Substitutions in a nanobody against TsaB

Our target was the tRNA threonylcarbamoyladenosine biosynthesis protein TsaB from Gammaproteobacteria.

Target sequence: MTTILALDTSTDYCSVAIWREGLLASRDEHLPRQHTRQLLPMVDEVLREASMSLKDVDAIAFGAGPGSFTGLRICLGFAQGLAYSVDVPLIPVSTLCAVALAASERFSESDVTVLQDARMNELYVGHYRGKTAAQISPVNQDRLLKPNDISVDASSWVVGDGLDLLSDELQEALKPRYLGSVAPSARYIAALALPLFESGATVPAHLAEPVYLRNEVSWQKRVKKSDAINP

Starting nanobody, numbered sequentially along the chain: EVQLVESGGGLVQAGESLRLSCAASGSISDVIWAGWYRQPPGKQREGVAAIFEDGTTLYAESVKGRFAISKANAKNTVYLQMNSLRPEDTAVYYCKVFTDEGDYWGQGTQVTVSS

Modelled complex:
Amino acid sequence: MTTILALDTSTDYCSVAIWREGLLASRDEHLPRQHTRQLLPMVDEVLREASMSLKDVDAIAFGAGPGSFTGLRICLGFAQGLAYSVDVPLIPVSTLCAVALAASERFSESDVTVLQDARMNELYVGHYRGKTAAQISPVNQDRLLKPNDISVDASSWVVGDGLDLLSDELQEALKPRYLGSVAPSARYIAALALPLFESGATVPAHLAEPVYLRNEVSWQKRVKKSDAINP
Amino acid sequence: EVQLVESGGGLVQAGESLRLSCAASGSISDVIWAGWYRQPPGKQREGVAAIFEDGTTLYAESVKGRFAISKANAKNTVYLQMNSLRPEDTAVYYCKVFTDEGDYWGQGTQVTVSS
């Protein structure tokens, strides 16, 4: 039986889930600027509710992006740190795919385009088809696009907080197919991680990286810096 | 630029102890965890121990009960106390600090445990 611990801090929400043959426990908390203080207690809470310990986990899945650079680093940091005690692989999961799955489940729609505000007058865009974690797949790669470059298939429903960045004309055209914003909760990241684990799409913990579609903060520059420890 | 400097490595007999230090040349903001990896001869790098901002510690099963990680925030230093050393603990030990902005690595210090 495969047991997956999933984490997401790609948004202002801190989200944890534990999955074995379905969702066993989850926590979602709106914790802006407090992810680093609350995530480990939340992991302990979901493990306790599921009557499990970290040793029972076969893989740790995390919201790999796209999304906030800092939020993605926090998520990766906790996933890597937790792996010290259990020596398990990590499973990076697209946060746009998780949003699409959540939308498909909540609204019973199987063709979803995610438009997320990526700041700086750009959007993260993902287009997914499928109603279940086992079936959902990208129509194309997740992209970073300017508002004027956005097009949405006529068959696709729209979710996310990026609609307001589009031209007035496109906003009006899409409103009849707009479903609102949906969070990439860790329960959906866990569900998506199971087929990825089964197909071997895992990475060693120390080699895992987020998906950076925009290099707003130079990851390469940060890797070059020497170190110090600060509580 | 802040640098991590490991010290305390060396050659010891099985059963003895060593204490590794990882001192930073200045403070680092927004640390998620600090910890140690090791690379045994001819093997891949593996995690040893980590200490999170809130003081939570995690250990690889192979070192649990023998090694203890700690930090002295006022000195910008992380320590690894290694007791009851075994020949299989022989490796280059690397300090790592993971922050919300990037990673810092030390240069590594050799630990050799003879039988």

All the structures and binding effects I describe were computed, not measured.

Trial 1 put Y104N into the nanobody's CDR3, replacing a tyrosine that had no lasting contact with the target. The mutant's predicted binding was greatly diminished, and it could not be placed on the target with confidence. Perhaps the aromatic ring had supported the loop, but the contacts offered no explanation. The starting design remained the current lead.

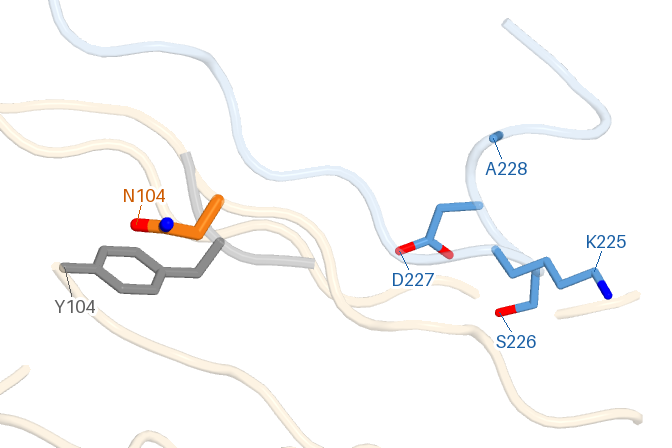
Binder substitution Y104N, with the old side chain in gray, the new one in orange, and target residues K225, S226, D227 and A228 in blue. In every panel, a dashed line is a polar contact in that particular model; the text follows the consensus of the predictions, so the two can differ.

Trial 2 tried V97F, at another CDR3 position with no consistent hold on the target. With V97F in place, predicted binding fell. The phenylalanine found no steady partner, and the nanobody shifted. Binder L58 and D100 parted from target S85 and T70, respectively, and binder G102 lost its backbone hydrogen bond to target R73. The added bulk probably disturbed how the loop sat.

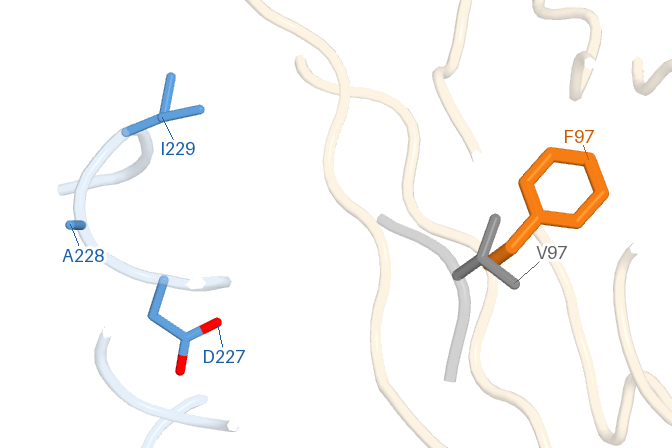
Binder substitution V97F, shown with target residues D227, A228 and I229.

Trial 3 was F98D. This CDR3 phenylalanine rested against target R73, L76, G77 and Q80. With F98D, the modelled complex seemed far more loosely bound, and no reliable binding arrangement emerged. Glycine leaves an open patch on a helix that a flat ring can cover. A short, charged aspartate would likely cover it poorly and be costly to bury.

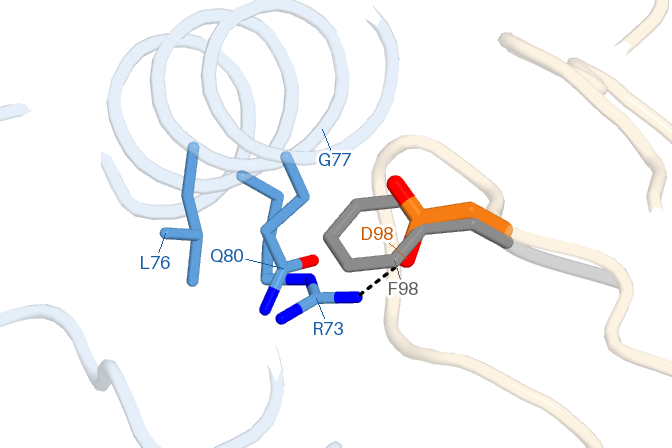
Binder substitution F98D, shown with target residues R73, L76, G77 and Q80.

Trial 4 made I28G in CDR1, where the isoleucine had no regular target partner. According to the structural model, I28G decreased binding. The glycine had no such partner either, but the nanobody sat differently. I suspect that trading a hydrophobic side chain for flexible glycine loosened the loop.

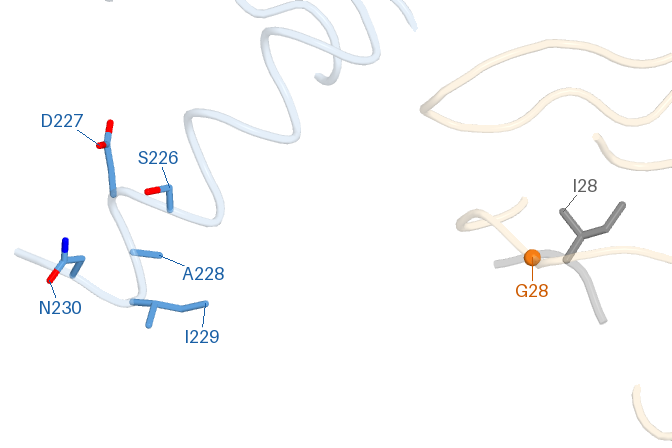
Binder substitution I28G, shown with target residues S226 through N230.

Trial 5, V31S, replaced another CDR1 residue without a persistent target contact. In the complex, this was predicted to be an affinity-reducing change. The serine did not engage the target, while the nanobody moved and its Y37 gained a hydrogen bond to target Y84. So an extra hydrogen bond did not guarantee improvement, and the contacts left the loss unexplained.

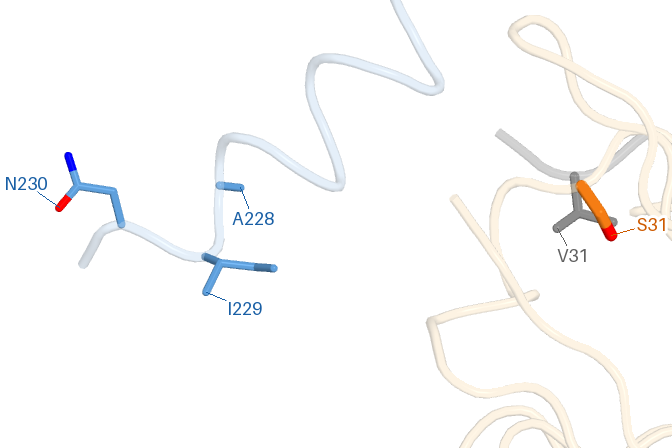
Binder substitution V31S, shown with target residues A228, I229 and N230.

Trial 6, still on the starting design, was W33F in CDR1. The tryptophan lay against target G77, G81 and Y84 and hydrogen-bonded to the backbone of G77. I'd call W33F a predicted winner for binding. Phenylalanine gave up the hydrogen bond but kept those neighbours and added target Q80. The nanobody also shifted, bringing its R45 against target H206. The smaller ring may have settled more snugly over the helix's glycines. This design became the current lead.

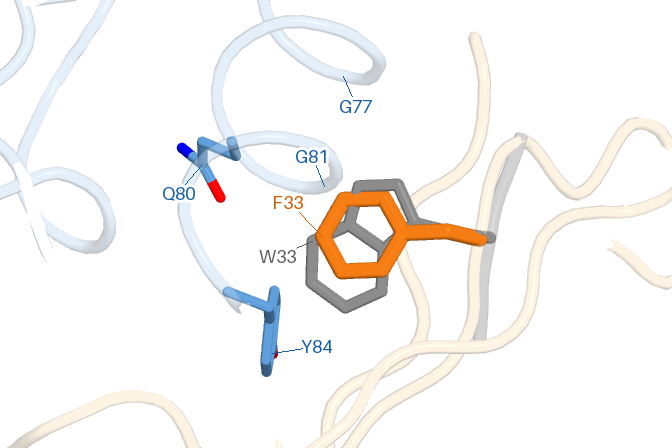
Binder substitution W33F, shown with target residues G77, Q80, G81 and Y84.

Trial 7 added A50F in CDR2, where the alanine touched target Y84. The mutant's predicted binding was sharply diminished. The new ring reached target G81 as well as Y84, and nearby contacts rearranged. Despite some gains, binder I32 lost target G77 and F78, and binder F33 lost target Q80. My reading is that the ring crowded neighbours that already fitted well.

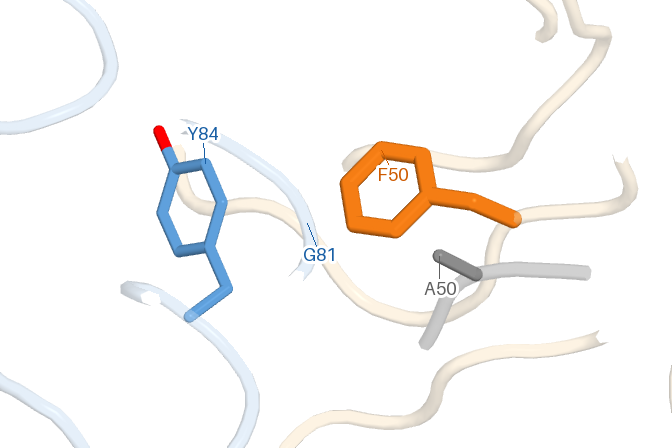
Binder substitution A50F, shown with target residues G81 and Y84.

Trial 8 was T99Y, at a CDR3 threonine with a backbone hydrogen bond to target R73. With T99Y in place, computed binding fell far below that of the current lead. The hydrogen bond survived, so the contacts did not account for the drop. Possibly the compact, branched threonine suited the loop's shape better than a large ring.

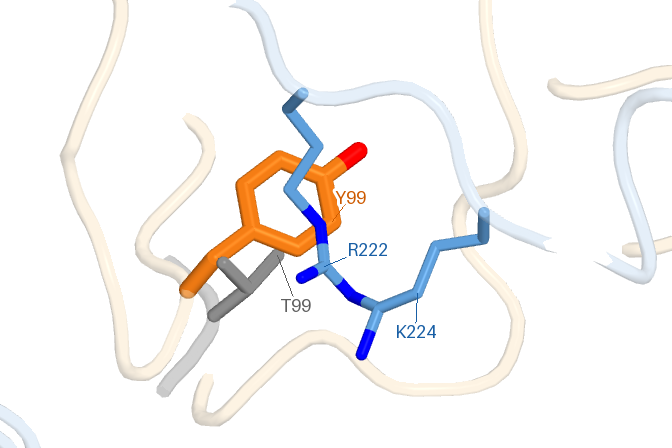
Binder substitution T99Y, shown with target residues R222 and K224.

Trial 9 brought Y59H to CDR2, where the tyrosine only grazed target Y84 and S85. With Y59H, the modelled complex seemed about as tightly bound. Histidine brushed the same residues, although the hydrogen bond between the backbones of binder A60 and target Y84 disappeared. Apparently neither that bond nor the tyrosine contributed much. The current lead stayed as it was.

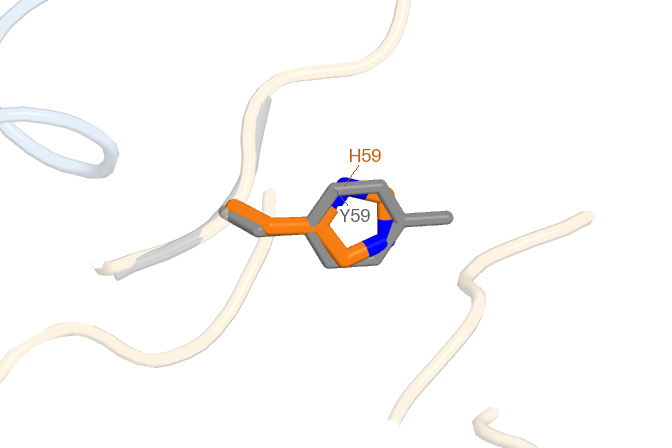
Binder substitution Y59H, with no target residue near enough to be drawn.

Trial 10 changed the residue next door with L58V. The leucine nestled against target L82 and S85. According to the structural model, L58V greatly decreased binding. Valine kept S85 but lost L82, which binder F52 now touched instead. Both side chains are hydrophobic, so leucine's longer reach was probably what mattered.

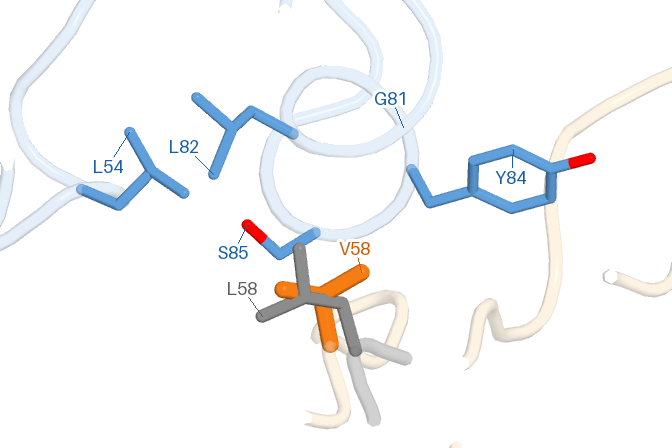
Binder substitution L58V, shown with target residues L54, G81, L82, Y84 and S85.

Trial 11 was D100L in CDR3, where the aspartate leaned on target T70. This variant was predicted to enhance affinity. Leucine kept T70, reached target I74 and made a backbone hydrogen bond to target R73. Meanwhile, binder R45 left target H206, and binder A60 lost its backbone bond to target Y84. A nonpolar side chain likely suited the surface around I74 well enough to outweigh those losses. D100L joined W33F in the current lead.

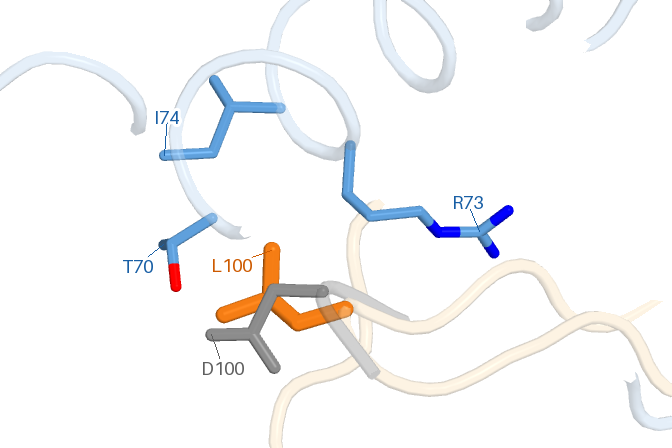
Binder substitution D100L, shown with target residues T70, R73 and I74.

Trial 12 introduced G102R, at a CDR3 glycine whose backbone hydrogen-bonded to target R73. Going by the prediction, I'd call G102R a winner for binding. Arginine kept that bond and added no steady contact, leaving the reason unclear. One possibility is that replacing glycine stiffened the loop in a useful shape. The substitution was carried into the current lead.

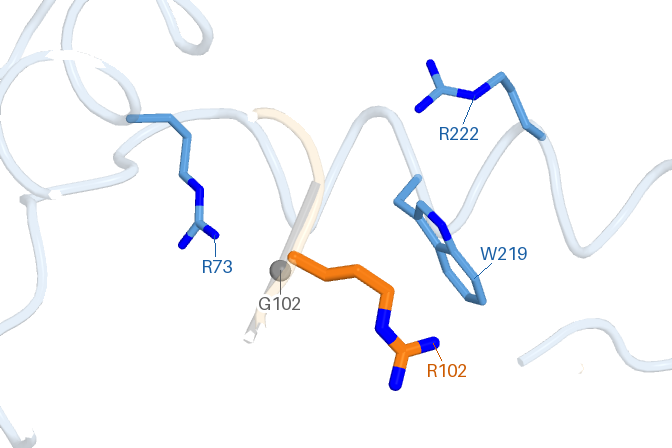
Binder substitution G102R, shown with target residues R73, W219 and R222.

Trial 13 tried A50F on this updated design, where the alanine still touched target Y84. The mutant's computed binding was again greatly diminished. The ring met target G81 and Y84, and binder I32 and L58 gained contacts, but I32 lost target G77 and binder F33 lost target Q80 and G81. Seeing similar disruption in both backgrounds strengthened the case for crowding.

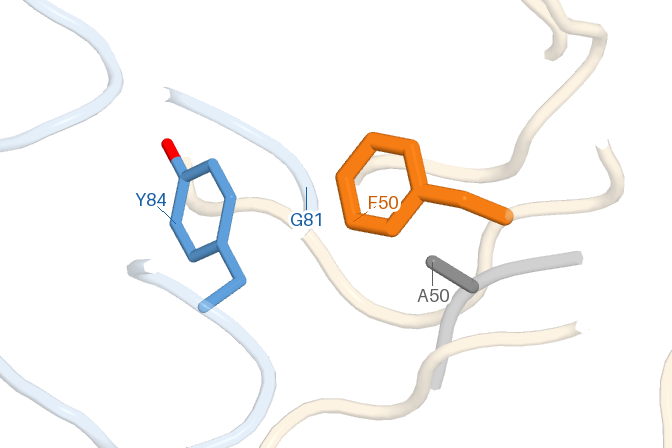
Binder substitution A50F in trial 13, shown with target residues G81 and Y84.

Trial 14 made D54S in CDR2, where the aspartate just skimmed target L40. With D54S in place, predicted binding stayed roughly level. Serine made the same glancing contact, suggesting that charge mattered little at this edge of the interface. The substitution was not kept.

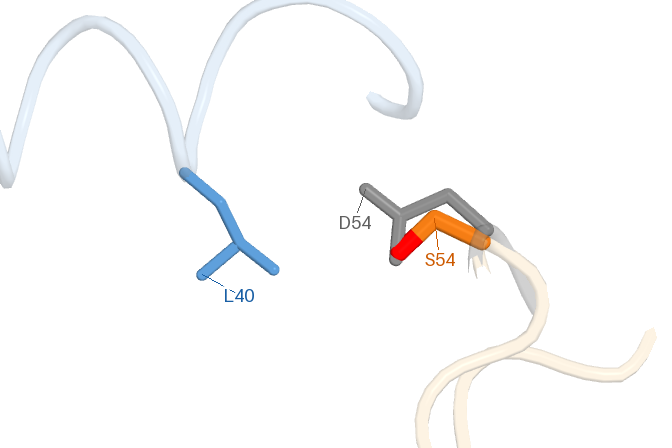
Binder substitution D54S, shown with target residue L40.

The best design overall therefore carried W33F, D100L and G102R. It was predicted to bind far better than the starting nanobody, with a confidently modelled interface.

Final sequence: EVQLVESGGGLVQAGESLRLSCAASGSISDVIFAGWYRQPPGKQREGVAAIFEDGTTLYAESVKGRFAISKANAKNTVYLQMNSLRPEDTAVYYCKVFTLERDYWGQGTQVTVSS

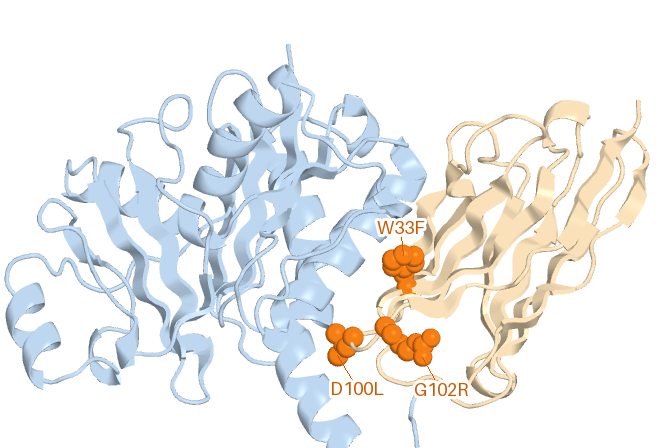
The whole final complex, with the target in pale blue, the binder in pale orange, and side chains that differ from the start as orange spheres.

So what did this target want from a binder? The predictions favored well-fitted nonpolar side chains over its helical surface around G77 and G81. On the binder, that meant phenylalanine rather than tryptophan at 33, an aromatic ring at 98, a small alanine at 50, and leucines at 58 and 100 to reach target L82 and I74. Binder I32, Y37, F52, T56 and W105 supplied further packing, though none was varied.

The polar contacts centred on target R73, which formed backbone hydrogen bonds with binder positions 99, 100 and 102 and a salt bridge with binder D103, while binder K96 hydrogen-bonded to target Q80. Within the binder, the predictions preferred arginine to glycine at 102. They argued against large rings at 50, 97 and 99, aspartate at 98, and a shorter side chain at 58. They also favored keeping I28, V31 and Y104, which seemed to matter even without holding the target themselves.